Designing a minibinder for a LysR family regulator

This site poses a mixed chemical problem: an exposed strand offers backbone hydrogen bonds, while beside it greasy methionines and phenylalanines lie among charged side chains. The target is a LysR family transcriptional regulator from Planctomycetota, possibly just one domain of it. All structures and binding effects here are computed, not measured.

Target sequence: MAHRKHRGPRSRARLTPRVKVWLEVNGRYGFGFGIAEILRAVEQAGSIKQAAGDLGKSYRYVWSRIKEAEDAIGQSLVETQVGGQGTQRSFLTETARRFVAEFLAMRGRMLEVMEKEFAKRFAPAGTV

Starting binder: DMSIKLRIGIEINDDDGPITLVIEVYVDMEDDGPDRSSARRALFRILLAIVPAVGAASKKDYFLEFFDDDDDDDDDDDD

In silico complex, binder last:
């Protein structure tokens, strides 16, 4: 076997920069893209249980993530109303809607800036 | 393979207690890609462009961390 060149596949321009953004409160995770997606799913579904199903997550996981974010922020994000027949409906508070909208807009701006700077500084053939 | 990461934490809302906006830029490297120093410089320049774009450039209280994540990293939470 030719040791000098085993002709394995090679990819050029393999840099793929990515960005994450989140908020921490008292050194702990408070709000980020994951909780923003959960909150959107709750708003869409009208219930935490259905939102968890739509996300492919357990109800306990989704409920816990919401409660952790509420505790970190110090404000309610989801309110649940129980109907006369025991039917539950969940909806976002005004605070949650604002957090989701502003966070996702900020994240979108970061992604745009990163893509622009990458095109300028990381040409496909490993230029920098 | 490995990830090279640069993270900045920017403290906001000093009067209301410490809320930190954390921004992490990172790149996965292959064996024959750019060297680590070049990748770190590029990540730093990307971060320098991001911070003003989100209106955080005037904050005084911030910190930077570089770190390598050679073993690969599974996020505990998505961005």
């Amino acid at each position: 076997m030719a040791h000098r060149k085993h002709r394995g596949p090679r990819s050029r321009a393999r840099l793929t920069p990515r960005v994450k953004v989140w908020l921490e409160v008292n050194g702990r995770y408070g709000f980020g893209f994951g909780i923003a997606e959960i909150l959107r799913a709750v708003e869409q579904a009208g219930s935490i249980k259905q939102a968890a199903g739509d996300l492919g997550k357990s109800y306990r996981y989704v409920w816990s993530r919401i409660k952790e974010a509420e505790d970190a922020i110090g404000q309610s994000l989801v309110e649940t109303q129980v109907g006369g027949q025991g039917t539950q409906r969940s909806f976002l508070t005004e605070t949650a809607r604002r957090f989701v909208a502003e966070f996702l807009a900020m994240r979108g701006r970061m992604l745009e800036v990163m893509e622009k700077e990458f095109a300028k500084r990381f040409a496909p053939a490993g230029t920098v | 393979d490995m990830s090279i990461k640069l993270r900045i934490g920017i403290e906001i809302n000093d009067d209301d207690g410490p809320i930190t906006l954390v921004i992490e830029v990172y790149v996965d490297m292959e064996d024959d890609g750019p060297d680590r120093s070049s990748a770190r410089r590029a990540l730093f320049r990307i971060l320098l462009a991001i911070v003003p774009a989100v209106g955080a450039a005037s904050k005084k209280d911030y910190f930077l961390e570089f770190f390598d994540d050679d073993d690969d990293d599974d996020d505990d939470d998505d961005d």

The 79-residue binder lays its second strand along the target's strand and its helix against a target helix. Swaps always refer to the binder, and each step is made on, and compared with, the best design so far.

1. What does E24L do in the binder's second strand? Predicted binding is essentially unchanged, and Glu24 stays. Leucine keeps the backbone hydrogen bond to target Lys20 and the contact with Trp22, and also leans on Lys20. The negative charge appears dispensable.

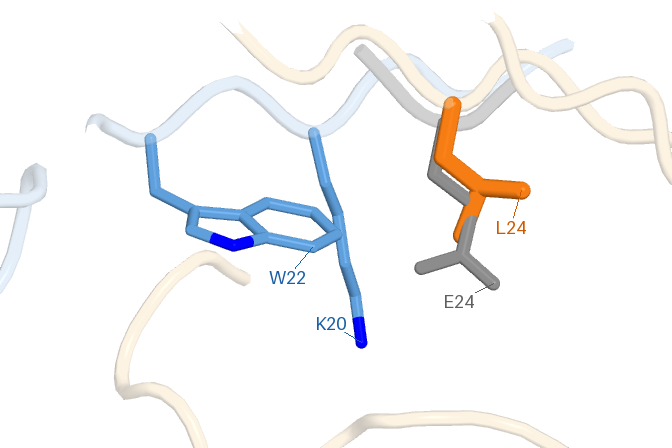
E24L, with the old side chain gray, the new one orange, and target Lys20 and Trp22 blue. Throughout, dashed lines are the polar contacts of just the one model drawn; some don't hold up in repeat predictions, and the text doesn't count them.

2. How does D32Y fare in the loop after that strand? The modelled interaction gets weaker, so the swap is dropped. Asp32 has no steady partner, whereas tyrosine reaches target Leu15. That added contact does not explain the loss; the loop may simply prefer aspartate.

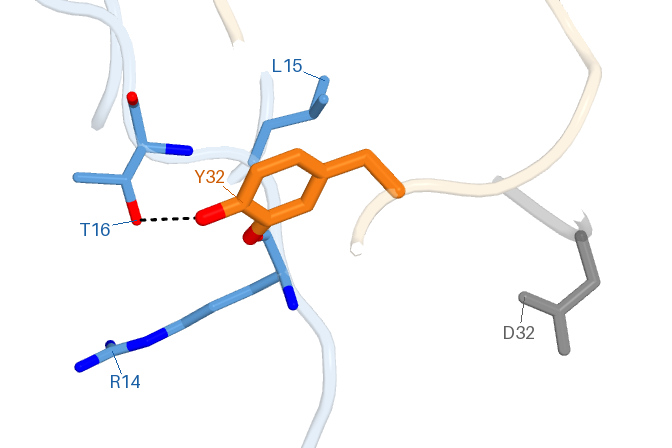
D32Y near target Arg14, Leu15 and Thr16, with the old binder laid onto the new pose.

3. What comes of combining V25L, D32T and A53Q? Predicted binding is reduced, and the set is discarded. Beforehand, binder Val25 rests on target Val19, Asp32 is free, and helical Ala53 grazes target Arg109 and Val113. The variant cannot be placed reliably, so its contacts are uncertain and no single swap can be blamed.

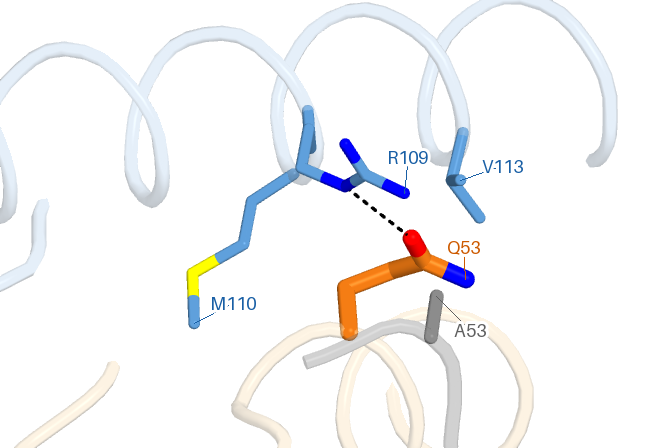
A53Q beside target Arg109, Met110 and Val113.

4. What happens with A39I in the binder's helix? The modelled interface improves, making this the best design so far. Alanine has no lasting contact, but isoleucine reaches target Phe122, plausibly covering part of its oily ring. Binder Ser38 also meets Phe122, and binder Ala42 meets target Arg121.

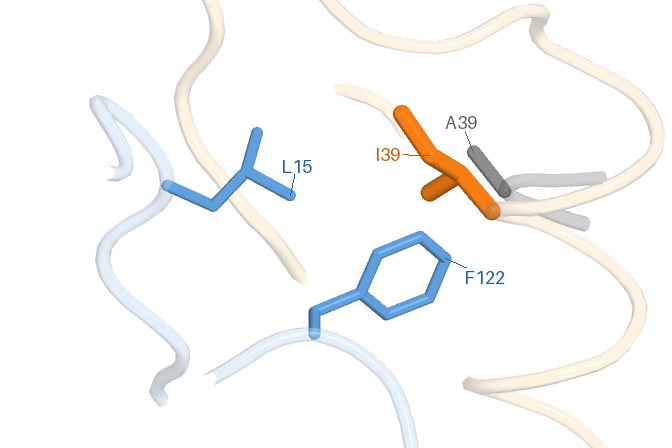
A39I with target Leu15 and Phe122.

5. How does the second strand respond to V22P? Predicted binding is far weaker, and valine stays. Binder Val22 pairs its backbone with target Trp22 and touches Trp22 and Glu24, while the variant finds no dependable placement. Proline lacks an amide hydrogen and bends strands, which probably disrupts the pairing.

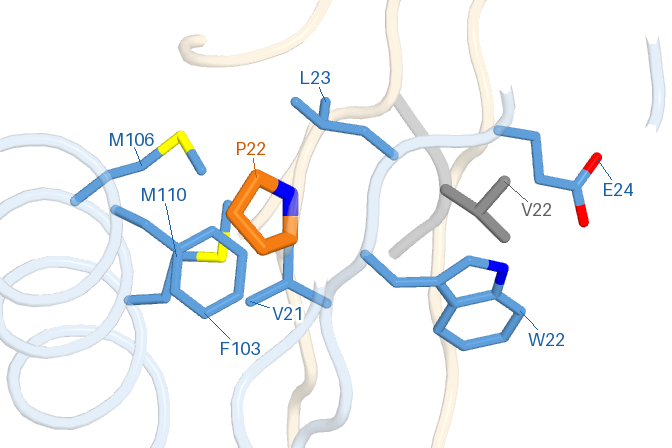
V22P laid onto the earlier design's pose, near target Val21, Trp22, Leu23 and Glu24.

6. What do D28I, E30I and D79P do together? The design is predicted to bind more tightly, and all three are carried forward. In the strand, position 28 trades a salt bridge with target Arg18 for a backbone hydrogen bond to Thr16, and position 30, without a steady partner just before, brushes Arg14. At the tail's tip, position 79 gives up a backbone bond to target Phe33 and settles against Trp22 and Tyr29.

Binder Met29 gains target Leu15, though the new Ser38 and Ala42 contacts of step 4 vanish, as does binder Asp78's contact with target Lys20. Longer strand pairing and proline against aromatic rings could both help, but the credit cannot be divided.

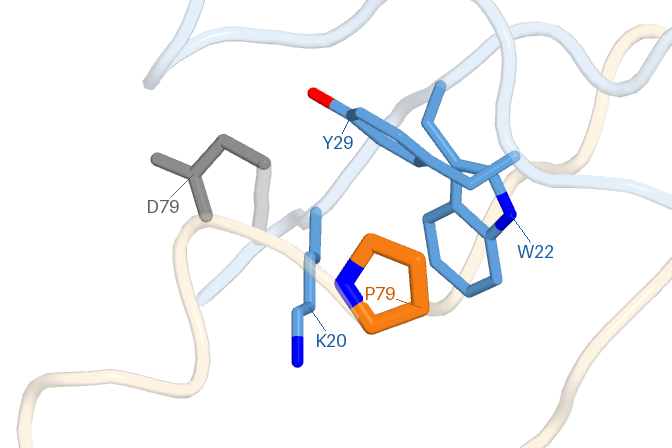
D79P with target Lys20, Trp22 and Tyr29, the old binder laid onto the new pose.

7. What follows from I19A, L21A and V22R in the second strand? The modelled interface deteriorates sharply, and none is kept. Binder Ile19 and Leu21 both lie against target Leu23, with Leu21 also reaching Met106; the alanines only skim the target strand. Arg22 retains valine's contacts and adds a salt bridge to target Glu24. Lost hydrophobic burial is a likely cause, though the swaps are not separated.

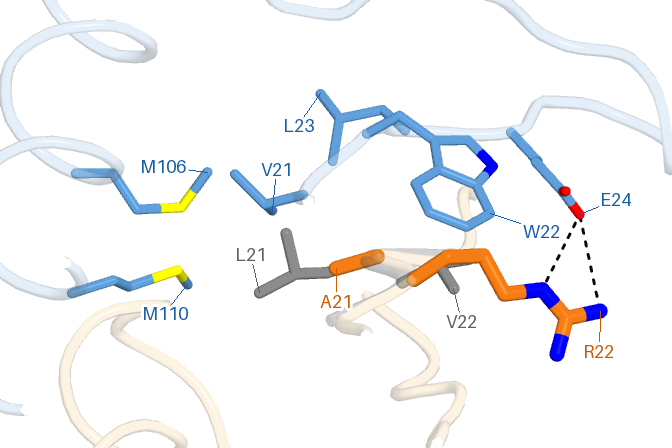
V22R and L21A with target Trp22, Leu23, Glu24, Met106 and Met110.

8. What is the effect of I23V, further along the strand? Predicted binding is weaker, so isoleucine remains. Both side chains touch target Met110, and binder Ile50 even gains target Met114. Valine is one carbon smaller and may fill the space less completely.

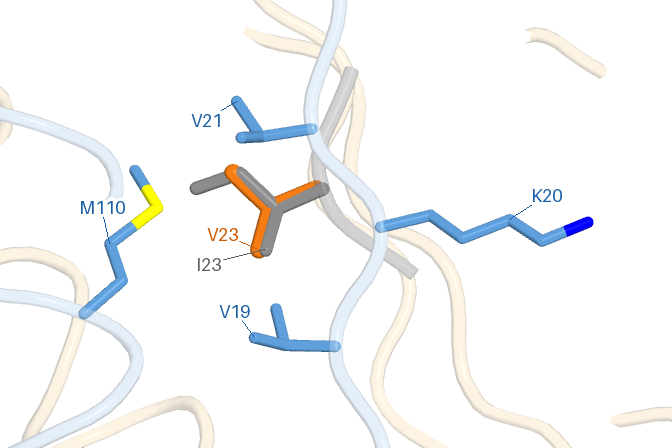
I23V among target Val19, Lys20, Val21 and Met110.

9. How does T20S play out in the same strand? The modelled interaction holds about level, and threonine stays. Either residue bonds to target Glu24 through its backbone, so threonine's methyl group seems to matter little.

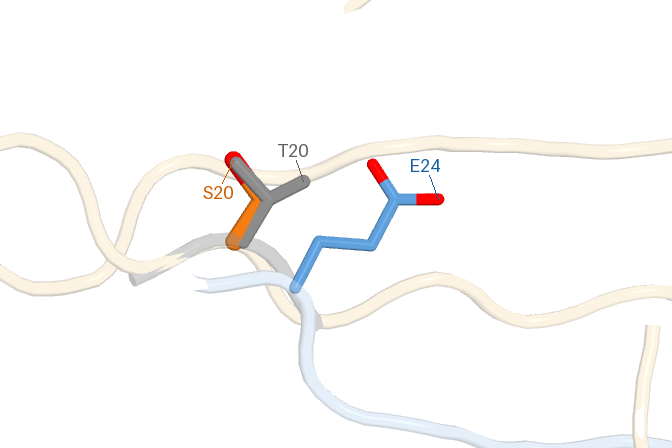
T20S opposite target Glu24.

10. What does V22I bring? Predicted binding hardly moves, and the swap is not adopted. Isoleucine preserves the backbone bond to target Trp22 and the contacts with Trp22 and Glu24. Like valine, it is branched near the backbone and suits a strand, but its extra carbon finds no new partner.

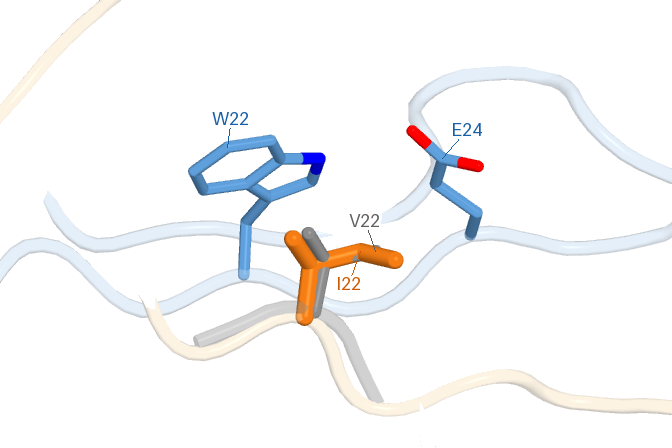
V22I beside target Trp22 and Glu24.

11. How does position 24 respond to E24Y? The design is predicted to bind much more weakly, so glutamate remains. Tyrosine keeps the backbone bond to target Lys20 and still touches Trp22, but binder Arg7 loses its own contact with that tryptophan. Since leucine is tolerated in step 1, the bulky ring is a likelier culprit than the missing charge.

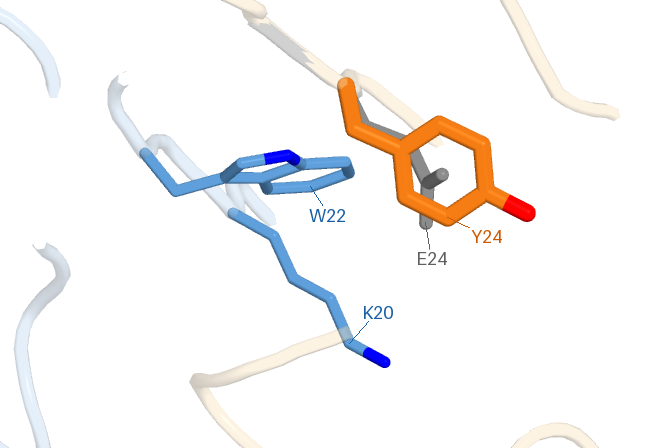
E24Y with target Lys20 and Trp22.

12. What happens with V27F in the second strand? The modelled interaction gets stronger, and this becomes the best design so far. Valine touches only target Leu15, while phenylalanine also reaches Pro17 and Phe118. Binder Ile46 loses Phe118, but the ring apparently more than compensates by spanning the hydrophobic gap between the target's strand and helix.

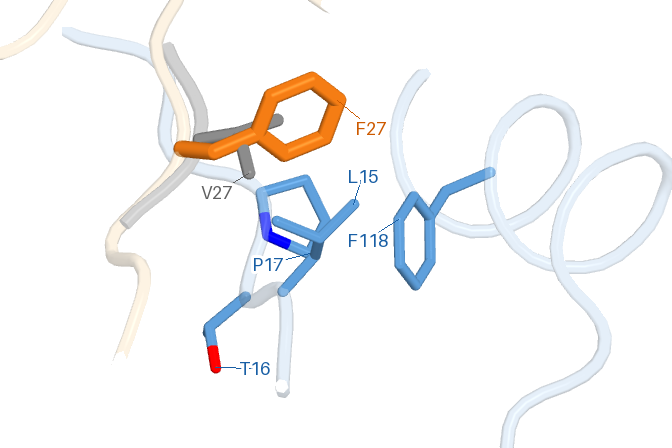
V27F with target Leu15, Thr16, Pro17 and Phe118.

13. Where does M29I, in the same strand, lead? Predicted binding is reduced, and methionine is retained. Both residues contact target Leu15, so the contacts leave the loss unexplained. A flexible, unbranched chain may fit that surface more comfortably.

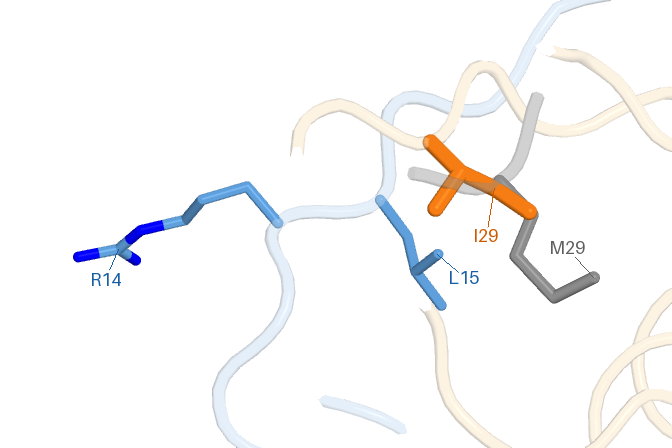
M29I near target Arg14 and Leu15.

14. What do G33N, A42K and D77A do across the loop, helix and tail? The modelled interface deteriorates, and all are dropped. Position 33 loses its faint touch on target Ala13, and binder Pro34 leaves target Leu15. Lys42 keeps alanine's contact with target Phe122 and adds Leu15.

Binder Asp77 lies against target Lys20 and Phe33 and forms a salt bridge with Arg107, whereas alanine merely grazes Lys20. Removing that charge pair may hurt, but the other swaps could contribute.

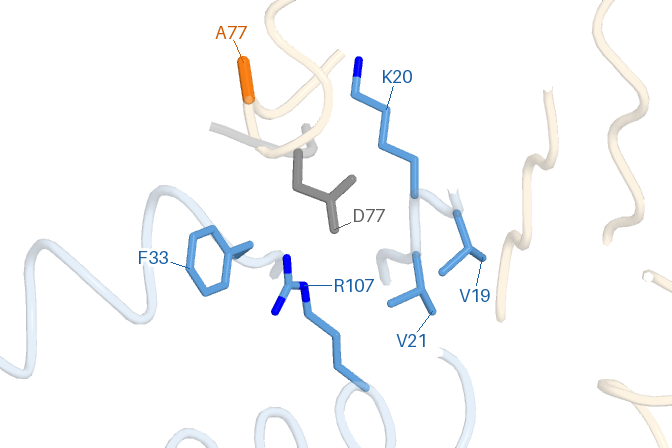
D77A with target Lys20, Phe33 and Arg107.

15. How does V25T fare mid-strand? The modelled interaction gets weaker, so valine stays. Threonine still meets target Val19, while binder Ile19 loses target Leu23. Threonine has nearly valine's shape, which suggests that its hydroxyl is unwelcome against a nonpolar partner.

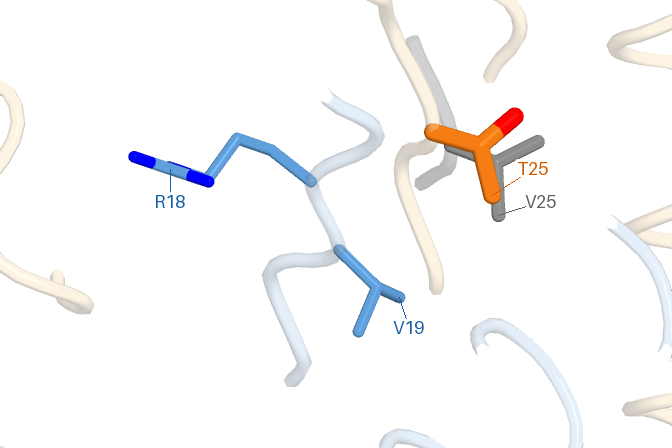
V25T beside target Arg18 and Val19.

16. What does V22I do now that Phe27 is present? Predicted binding is again about the same, and Val22 remains. The backbone bond and contacts with target Trp22 and Glu24 persist. Binder Asp78 picks up target Gly32, without evident benefit.

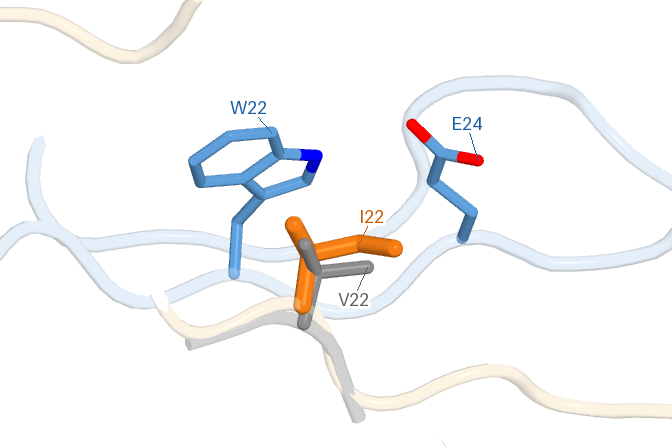
V22I with target Trp22 and Glu24.

17. What comes of T20S, E24L and F27L together? Predicted binding is greatly reduced, and the set is discarded. Ser20 and Leu24 keep their backbone bonds, and Leu24 again leans on target Lys20. Leu27 holds target Pro17 and Phe118 but exchanges Leu15 for Phe122. Binder Arg7 moves from target Trp22 to a salt bridge with target Glu24, and binder Ile19 and Asp77 lose target Leu23 and Phe33, respectively.

The first two swaps are each neutral in earlier designs, so suspicion falls on losing the ring, although a combined effect is possible.

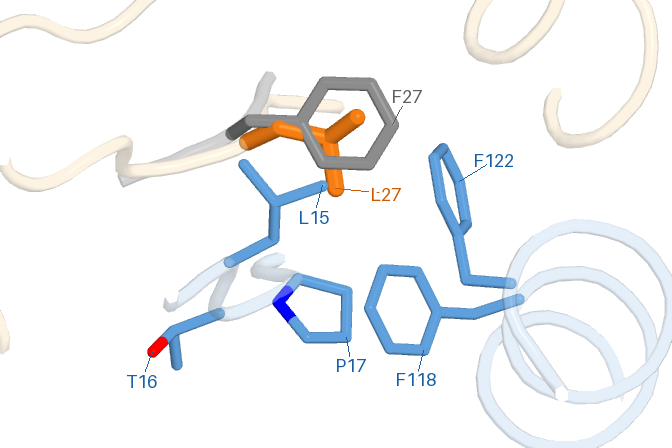
F27L with target Leu15, Pro17, Phe118 and Phe122.

18. What do G17S, P18R and T20G do where the second strand begins? Predicted binding is roughly unchanged, and none is adopted. Ser17 brushes target Val25 as well as Asn26, Arg18 adds to proline's backbone bonding with Asn26, and Gly20 keeps the bond to target Glu24. Binder Ile19 loses target Leu23. Pairing here seems to depend little on side chains, though gains and losses might cancel.

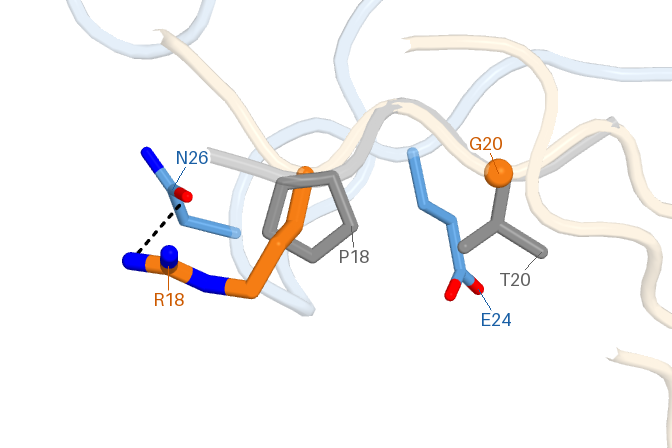
P18R and T20G with target Glu24 and Asn26.

19. How does the strand respond to L21F, Y26F and F27L? The design is predicted to bind far more weakly, and the swaps are rejected. Beforehand, binder Leu21 meets target Leu23 and Met106, Tyr26 pairs with Arg18 and lies against Arg18 and Lys20, and Phe27 spans Leu15, Pro17 and Phe118. No trustworthy arrangement emerges afterwards. F27L recurs from step 17, but crowding at position 21 or losing tyrosine's hydroxyl could also matter.

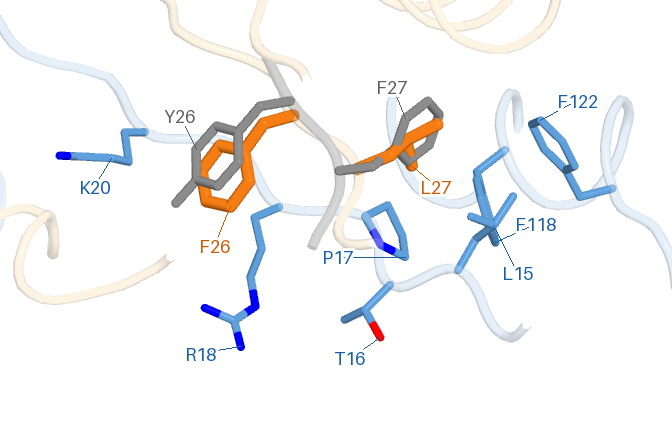
F27L and Y26F with target Leu15, Pro17, Arg18, Lys20 and Phe118.

The overall best design comes from step 12 and carries V27F, D28I, E30I, A39I and D79P. Its predicted binding is far stronger than the start's, and its interface is modelled with confidence, although binder Ile39 no longer shows a steady target contact.

Final binder: DMSIKLRIGIEINDDDGPITLVIEVYFIMIDDGPDRSSIRRALFRILLAIVPAVGAASKKDYFLEFFDDDDDDDDDDDP

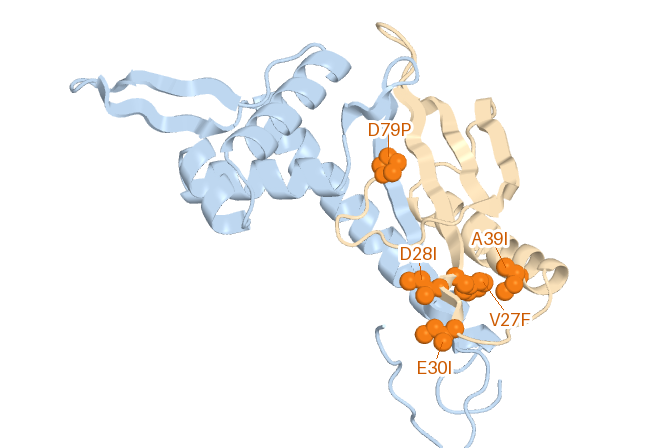
The whole final complex, with the target pale blue, the binder pale orange and side chains that differ from the start as orange spheres.

What does this target want from a binder? The predictions favor an unbroken strand, paired through binder positions 18 to 30 with the target's backbone from Asn26 back to Arg14. Its hydrophobic face needs well-fitted side chains: isoleucine at 23 against target Met110, valine at 25 against Val19, phenylalanine at 27 among Leu15, Pro17 and Phe118, and methionine at 29 against Leu15. Binder Ile19 and Leu21 probably belong in this group too.

In the binder's helix, the predictions favor isoleucine over alanine at 39, while Ile46, Ile50 and Val54 cover the target's methionine-rich helix. In the modelled tail, Asp77 and Asp78 pair with target Arg107 and Arg65, and Pro79 rests on Trp22 and Tyr29, though these roles are not tested singly.

Positions 20, 22 and 24 accept modest changes. The predictions argue against proline at 22, tyrosine at 24 or 32, a smaller side chain at 23, a polar one at 25 and isoleucine at 29, and, less certainly, against giving up the ring at 27.